The binder covers a patch of exposed β-strands on a bacterial DUF503 domain-containing protein, along with parts of a neighboring loop and helix. It is a nanobody, a single antibody domain whose framework carries three loops, CDR1, CDR2 and CDR3. All structures and binding effects described here are computed predictions, not measurements.

Target: MIVAIGTFEMHFPEVHSLKEKRQILRSLIDRVRAKFNASIAEVADNDLWQKGRVGVAMVANDRVFLEQMAQKIDDIMNDHSQAQILDSYWDYI

Starting binder: EVQLVESGGGLVQPGGSLRLSCAASGFTFNDKVFIGWVRRAPGKGEELVAYFRLKDGKTWYADSVKGRFTISADISKNTAYLQMNSLRVEDTAVYYCARLGVVRTSGSGKRYWGQGTLVTVSS

This is the structural model for those sequences.
């Protein structure tokens, strides 16, 4: 059993309210949930309007499969004009 | 090997100016990897100060420095700059140049910061 744990530090340079940030994050999170069997949520900085941390967890028997899914999730999280990934980190345990 | 080398820190009086430099090697600035400035004041956590996004030329500044600091880059020298004007005591911190936008995994990469340059603003 292998668990993939992803962390995204996100920045929202043009956001002026928590509502705007949450709309962007919900859009990204819903896109990931639609394509992958993954647990995903904002896990820190929930009360900051220009910053957020998103956590992702997936389980499988094959690390290469999980790495491929992680790359696809990275692509989704990078695909929003109002969000910028500052840092992303994946660990496999 | 990725390296980031900061320079230009020092002691300055309130209202003064400093220009920080960050020489990068082992990678080039591109649409997914770029340079920013992070500072760590004594007893405080990390604060993202500014970054420059090569993809579209956009800059961003933290509210605490907006209007006083200017980030720039010389792509041909693989070097980023932070011009700091109207410095205040609360700007006292170690300033790190940071490689942003990198996807990292355990065993393949670490978050890349330089060793930092100290800026002290005091009368």
């Amino acid at each position: 059993m292998i668990v993939a744990i992803g962390t995204f530090e996100m920045h929202f340079p043009e956001v002026h309210s928590l509502k705007e940030k949450r709309q962007i994050l919900r859009s990204l999170i819903d896109r990931v949930r639609a394509k992958f069997n993954a647990s995903i949520a904002e896990v820190a900085d929930n009360d900051l309007w220009q910053k957020g941390r998103v956590g992702v967890a997936m389980v499988a028997n094959d690390r290469v499969f999980l790495e491929q899914m992680a790359q696809k999730i990275d692509d989704i999280m990078n695909d929003h004009s109002q969000a910028q990934i500052l840092d992303s980190y994946w660990d496999y345990i | 090997e990725v390296q980031l080398v900061e320079s230009g820190g020092g002691l300055v009086q309130p209202g003064g100016s400093l220009r920080l430099s960050c020489a990068a090697s082992g990678f080039t600035f591109n649409d997914k990897v770029f340079i920013g400035w992070v500072r760590r004041a004594p007893g405080k956590g990390e604060e993202l100060v500014a970054y420059f996004r090569l993809k579209d030329g956009k800059t961003w500044y933290a509210d605490s420095v907006k209007g006083r600091f200017t980030i720039s880059a010389d792509i041909s020298k693989n070097t980023a700059y932070l011009q700091m004007n109207s410095l205040r005591v609360e700007d006292t911190a170690v300033y790190y140049c940071a490689r942003l936008g990198v996807v990292r995994t355990s065993g393949s990469g670490k978050r890349y910061w330089g060793q930092g340059t100290l800026v002290t603003v005091s009368s």

Numbering is sequential along each chain, without an antibody scheme. At the start, CDR3 pairs backbone to backbone with target Leu86, Ser88 and Trp90, while CDR2 meets target His11, Pro13, Glu14 and Gln84. Every swap is in the binder, and target residues are identified as such. Each variant is built on and compared with the baseline, the best design so far, and its swaps carry forward only if it replaces that baseline.

## Variant 1

How does Leu100Thr + Arg111Gly, in CDR3, compare with the starting binder?

Prediction: It ranks lower. Leu100 only grazes target Leu86, as Arg111 does target Asp87. The variant cannot be placed reliably on the target, and such light contacts leave the decline unexplained.

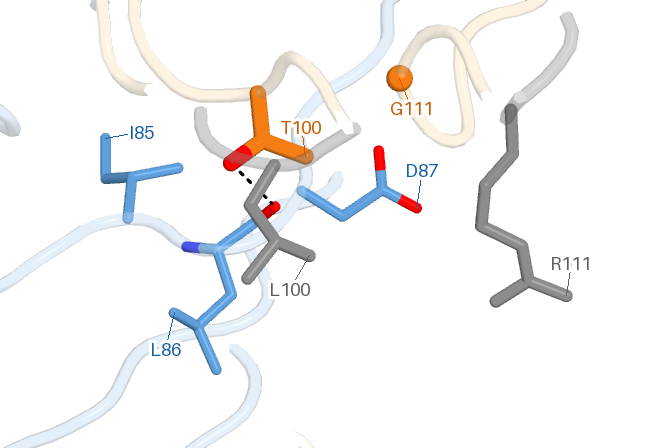
Leu100Thr + Arg111Gly near target Leu86 and Asp87, with old side chains gray, new ones orange and target residues blue. Only one of the repeated predictions is pictured each time, with dashes for its possible hydrogen bonds; some don't hold up in repeat predictions, and the text doesn't count them.

## Variant 2

What follows from Phe34Leu + Gly107Arg, in CDR1 and CDR3?

Prediction: The variant is predicted to bind more tightly and becomes the baseline. Leu34 rests against target Gln84, as phenylalanine does. Gly107 has no lasting contact, whereas arginine lies against target Tyr89 and forms a backbone hydrogen bond to target Asp91. These gains plausibly outweigh Ser106's lost hydrogen bonds to target Trp90 and Asp91, though neither swap is tested alone.

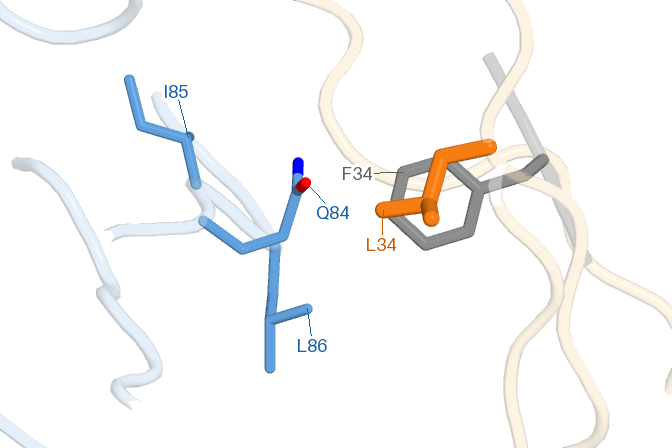
Phe34Leu beside target Gln84, Ile85 and Leu86.

## Variant 3

Where does Gly101Thr + Thr105Ser, in CDR3, rank?

Prediction: It ranks lower. Thr101 contacts target Ile85 but loses glycine's backbone hydrogen bond with target Leu86, suggesting that a branched side chain disturbs the close strand pairing. Position 105 only brushes target Trp90 either way.

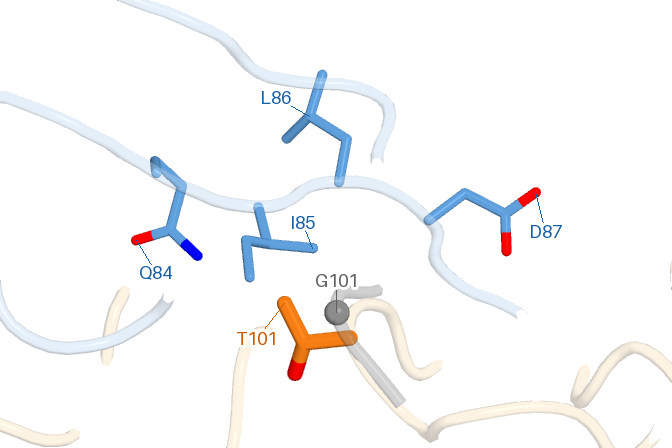
Gly101Thr beside target Gln84 through Asp87.

## Variant 4

What does Thr105Val + Arg107Lys do in CDR3?

Prediction: It comes out about level, so the baseline stays. Lysine, also long and positive, keeps arginine's contacts with target Tyr89 and Asp91. Val105 remains marginal at target Trp90, and framework Leu48 loses its packing against target Leu86.

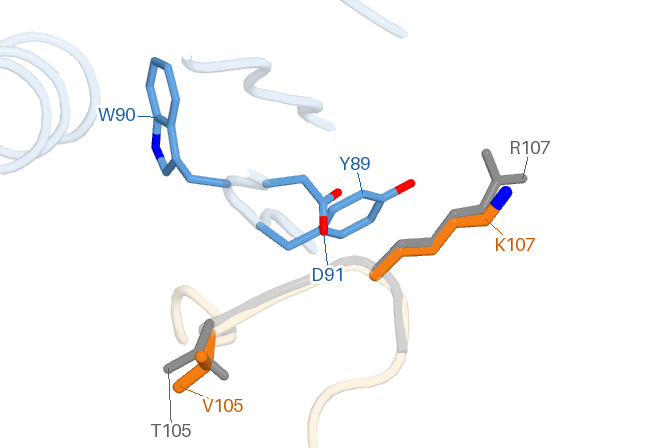
Thr105Val + Arg107Lys near target Tyr89, Trp90 and Asp91.

## Variant 5

How does Leu34Ile + Arg104Tyr, in CDR1 and CDR3, fare?

Prediction: It is expected to be a far weaker binder. In the baseline, Leu34 meets target Gln84, while Arg104 forms a salt bridge with target Asp87, bonds to the backbone of target Ser88 and lies against target Tyr89. The variant has no dependable placement, but losing the positive charge is a plausible cause.

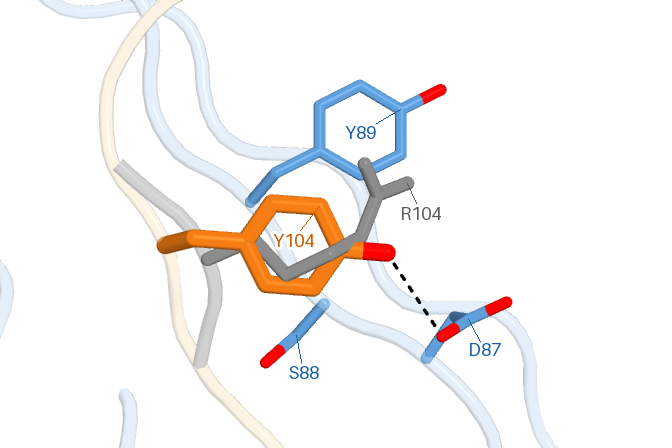
Arg104Tyr beside target Asp87, Ser88 and Tyr89.

## Variant 6

What is the effect of Lys58Phe + Ser106Gly, in CDR2 and CDR3?

Prediction: The pair ranks higher and carries forward. Position 58 trades a salt bridge with target Glu14 for ring packing against target Pro13 and Glu14. Where Ser106 only skims the strand, Gly106 regains the backbone hydrogen bond with target Trp90. Aromatic rings pack well with proline, and glycine allows unusual backbone angles, so either swap could contribute.

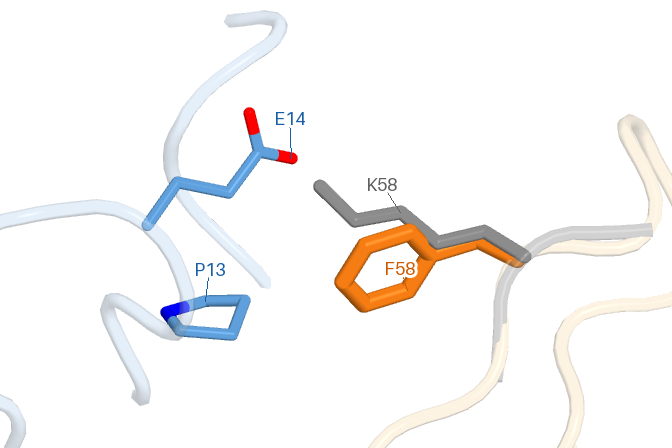
Lys58Phe beside target Pro13 and Glu14.

## Variant 7

How does CDR3 respond to Val102His + Arg104Gln?

Prediction: The variant is predicted to bind far more weakly. Gln104 keeps the backbone pairing, but a neutral hydrogen bond replaces the salt bridge to target Asp87, suggesting that charge matters. Position 102 makes little contact either way. Elsewhere, packing is lost at target Glu14 and Tyr89 and gained at target Tyr92.

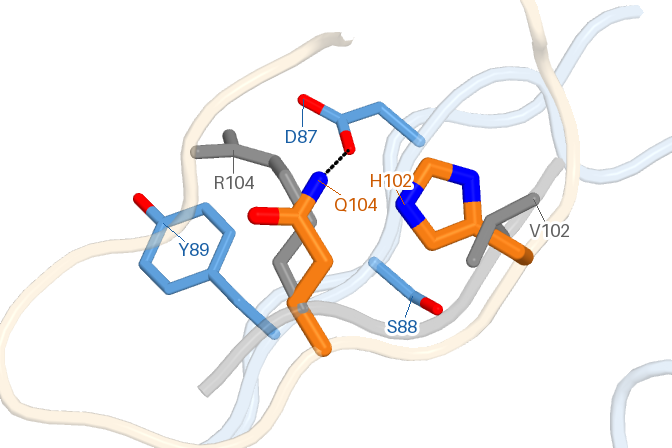
Val102His + Arg104Gln near target Asp87, Ser88 and Tyr89.

## Variant 8

What happens with the adjacent CDR3 swaps Val103Ala + Arg104Tyr?

Prediction: The design ranks far lower. Alanine seems too short to maintain valine's packing against target Asp74 on the helix. Tyr104 loses the salt bridge and the backbone bonds to target Ser88 and Trp90, and Arg107 loses its bond to target Asp91.

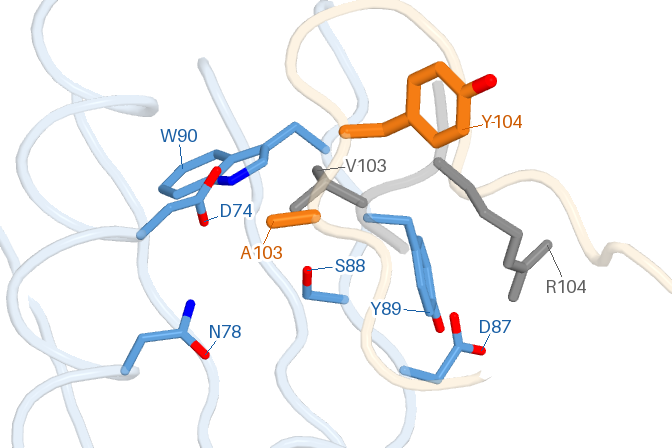
Val103Ala + Arg104Tyr near target Asp74 and Asp87 through Trp90.

## Variant 9

Where does Leu34Tyr + Tyr51Thr, in CDR1 and CDR2, place?

Prediction: It comes out far behind in the prediction. Tyr51 hydrogen-bonds to target His11 and nestles against target His11, Gln84 and Leu86; the smaller threonine scarcely reaches the histidine. Tyr34 still meets target Gln84, but Arg53 loses its bond there. New contacts from Leu48 and Gly101 apparently fail to compensate.

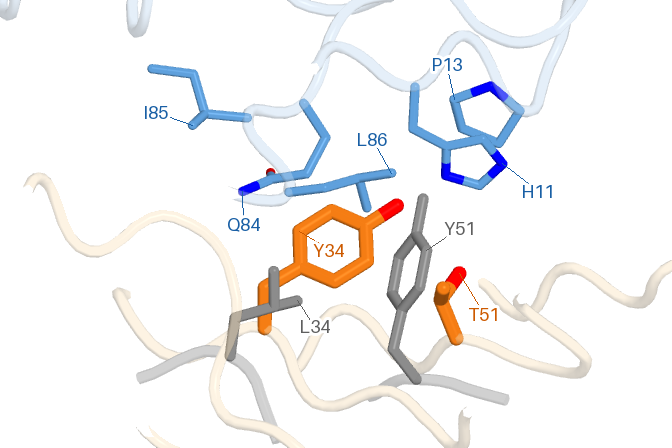
Leu34Tyr + Tyr51Thr near target His11, Gln84 and Leu86.

## Variant 10

What comes of Tyr51Asp + Arg107Ser, in CDR2 and CDR3?

Prediction: A far weaker binder is expected. No reliable bound arrangement emerges. The shorter side chains probably forfeit both Tyr51's fit around target His11 and Arg107's reach to target Tyr89.

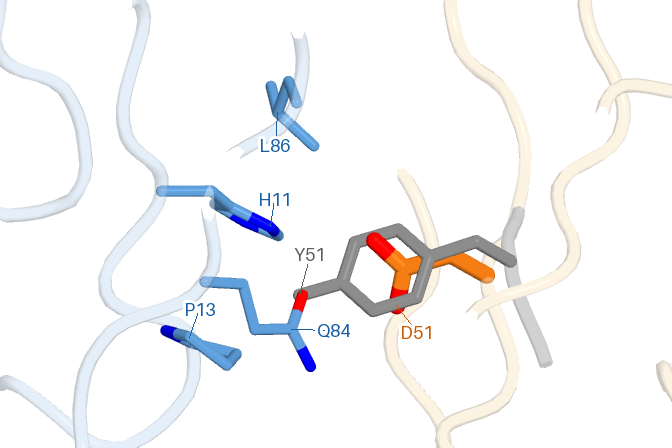
Tyr51Asp near target His11, Pro13, Gln84 and Leu86.

## Variant 11

How does Val103Met + Ser108Asn, in CDR3, compare?

Prediction: It comes out ahead in the prediction and becomes the baseline. Valine contacts only target Asp74, while the longer, flexible methionine also reaches target Gln71 and Trp90, spanning helix and strand. That packing may help, although the swap is not isolated. Position 108 has no lasting contact before or after.

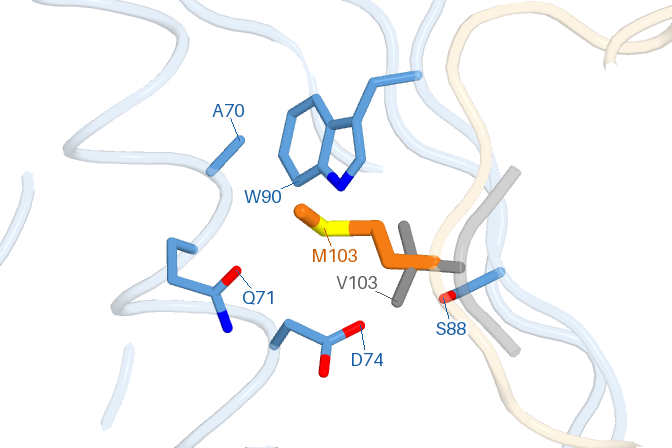
Val103Met among target Gln71, Asp74 and Trp90.

## Variant 12

What does Met103Asn + Gly106Met do in CDR3?

Prediction: It ranks far lower. Asn103 exchanges broad packing for a hydrogen bond to target Asp74, probably a poor trade because water competes for polar groups. Met106 also loses glycine's backbone bond with target Trp90.

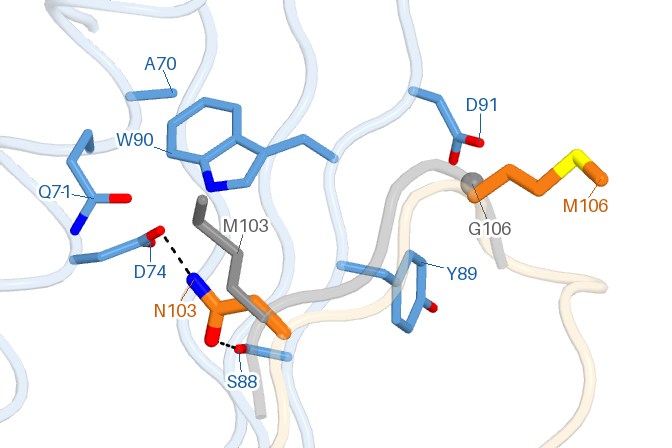
Met103Asn + Gly106Met near target Gln71, Asp74 and Trp90.

## Variant 13

What is expected of Gly101Leu + Arg104Tyr, in CDR3?

Prediction: It is predicted to bind far more weakly. Its position on the target is uncertain. Leucine may crowd the backbone pairing that Gly101 makes with target Leu86, and tyrosine cannot reproduce arginine's salt bridge with target Asp87.

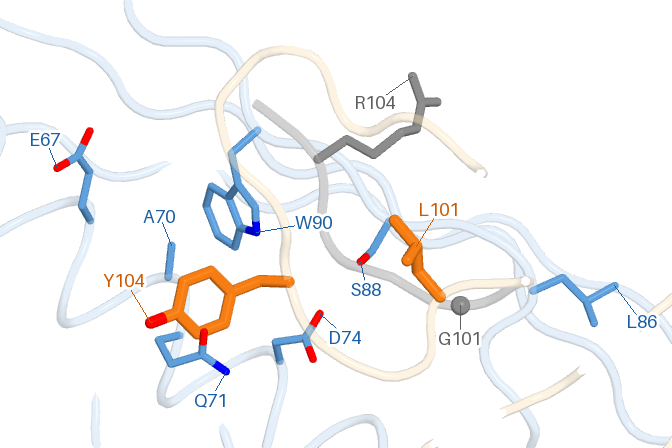
Gly101Leu + Arg104Tyr overlaid on the earlier design's pose, with target Asp74, Leu86, Ser88 and Trp90.

## Variant 14

How does Arg53Gln + Thr105Arg, in CDR2 and CDR3, fare?

Prediction: The variant ranks lower. The shorter Gln53 loses arginine's hydrogen bond to target Gln84. Arg105 seems to offer little in return, grazing target Glu67 and Trp90 where threonine grazes target Arg63, Trp90 and Tyr92.

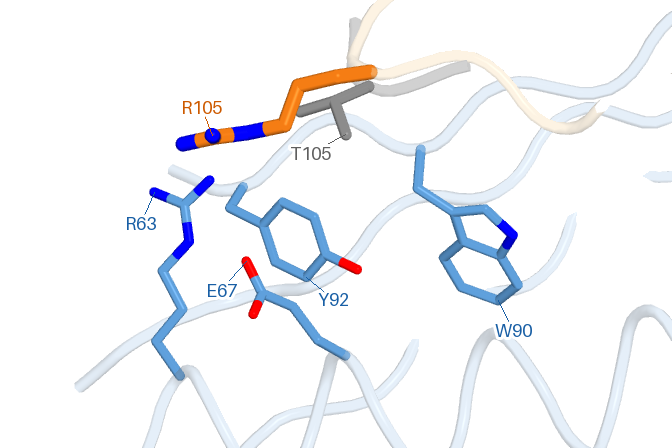
Thr105Arg near target Arg63, Glu67, Trp90 and Tyr92.

## Variant 15

What follows from Phe58Trp + Gly101Ser, in CDR2 and CDR3?

Prediction: This is expected to be a weaker binder. Trp58 keeps phenylalanine's packing, reaches target Gln82 and hydrogen-bonds to target Glu14. Ser101 keeps the backbone bond and adds contact with target Ile85. Arg53 gains bonds to the target backbone, while Arg107 loses one to target Tyr89. These changes, mostly gains, do not explain the result.

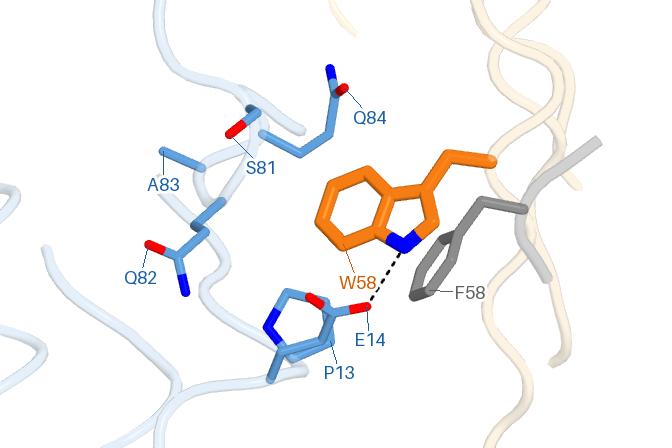
Phe58Trp near target Pro13, Glu14 and Gln82.

## Variant 16

Where does Met103Gln + Arg104Tyr, in CDR3, rank?

Prediction: It ranks far lower. Gln103 hydrogen-bonds to target Asp74 but loses target Gln71. Tyr104 keeps the backbone pairing without the salt bridge, and Arg107 lets go of target Tyr89. Arg111 now forms a salt bridge with target Asp87, apparently too little to offset the losses.

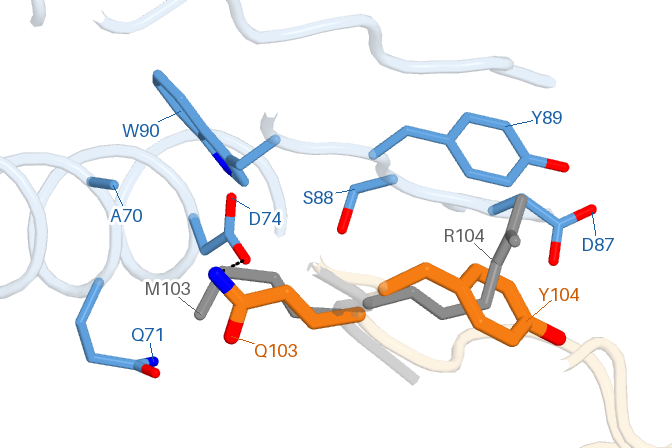
Met103Gln + Arg104Tyr near target Gln71, Asp74, Asp87 and Tyr89.

## Variant 17

What happens with Leu34Pro + Met103Val, in CDR1 and CDR3?

Prediction: The pair comes out far behind in the prediction. Valine retains target Asp74 but loses target Gln71 and Trp90. Pro34 still meets target Gln84, though its rigid ring may strain the binder's backbone.

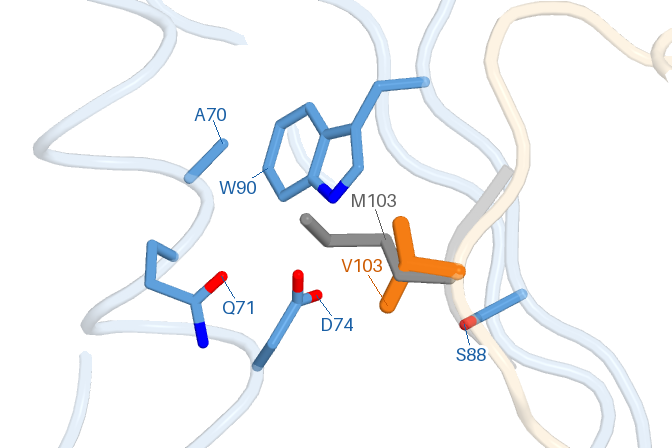
Met103Val among target Gln71, Asp74 and Trp90.

## Variant 18

How does CDR3 respond to Arg104Asn + Gly106Met?

Prediction: The design is predicted to bind far more weakly. Neutral Asn104 preserves the backbone pairing but loses the salt bridge to target Asp87. Met106 gives up the bond with target Trp90, and Arg107 disengages from target Tyr89. Each loss may contribute.

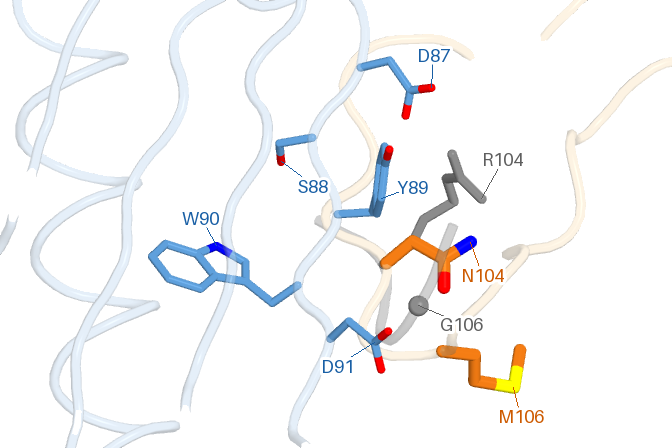
Arg104Asn + Gly106Met along target Asp87 through Asp91.

## Variant 19

What is the effect of Leu34Ile + Arg107Glu, in CDR1 and CDR3?

Prediction: It ranks lower. Ile34 retains contact with target Gln84. Glu107 loses arginine's hold on target Tyr89 and only brushes target Asp91, whose negative charge may repel it. Leu48 and Trp60 also lose packing contacts.

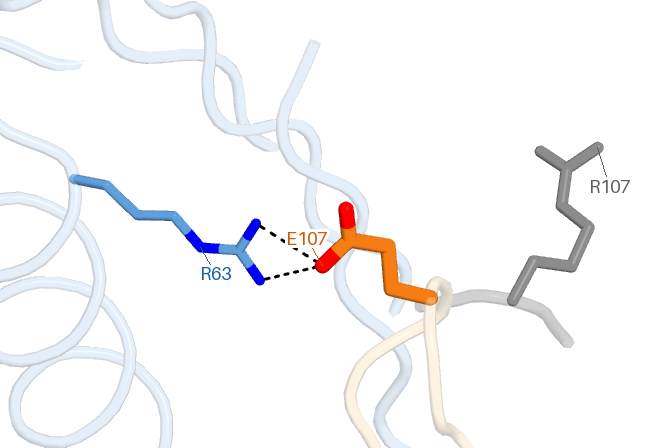
Arg107Glu with target Arg63, the old binder overlaid on the new pose.

## What the target favors

Variant 11 is the best design overall and ranks far higher than the start, with a confidently predicted interface. It carries Phe34Leu + Lys58Phe + Val103Met + Ser106Gly + Gly107Arg + Ser108Asn.

Final binder: EVQLVESGGGLVQPGGSLRLSCAASGFTFNDKVLIGWVRRAPGKGEELVAYFRLKDGFTWYADSVKGRFTISADISKNTAYLQMNSLRVEDTAVYYCARLGVMRTGRNGKRYWGQGTLVTVSS

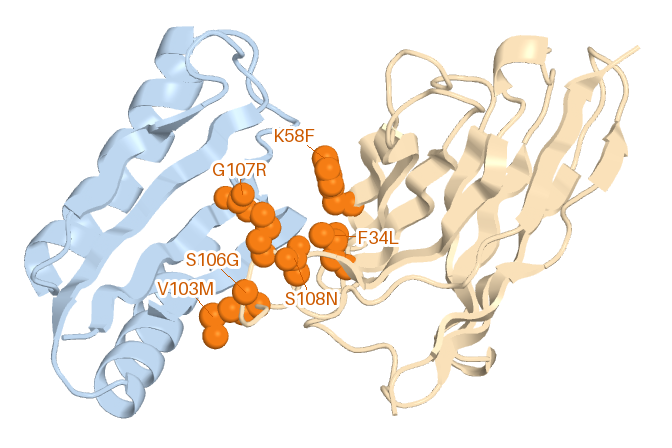
The final complex, with the target pale blue, the binder pale orange and side chains that differ from the start as orange spheres.

The predictions favor a CDR3 that pairs with the target strand from Leu86 to Trp90, with glycines at binder positions 101 and 106. Along it, they favor Arg104 opposite target Asp87, a long nonpolar methionine at 103 between helix and strand, and a long positive side chain at 107, arginine or apparently lysine, against target Tyr89.

In CDR2, they favor Tyr51 at target His11, Phe58 at target Pro13, and Arg53 bonding to target Gln84. Binder Leu34, Leu48 and Trp60 supply the surrounding packing.

The predictions disfavor neutral residues at 104, small ones at 51, short or polar ones at 103, side chains at 101, bulk at 106 and negative charge at 107. Because all swaps come in pairs, these preferences are inferences. The best supported is Arg104, since every variant that replaces it ranks far lower.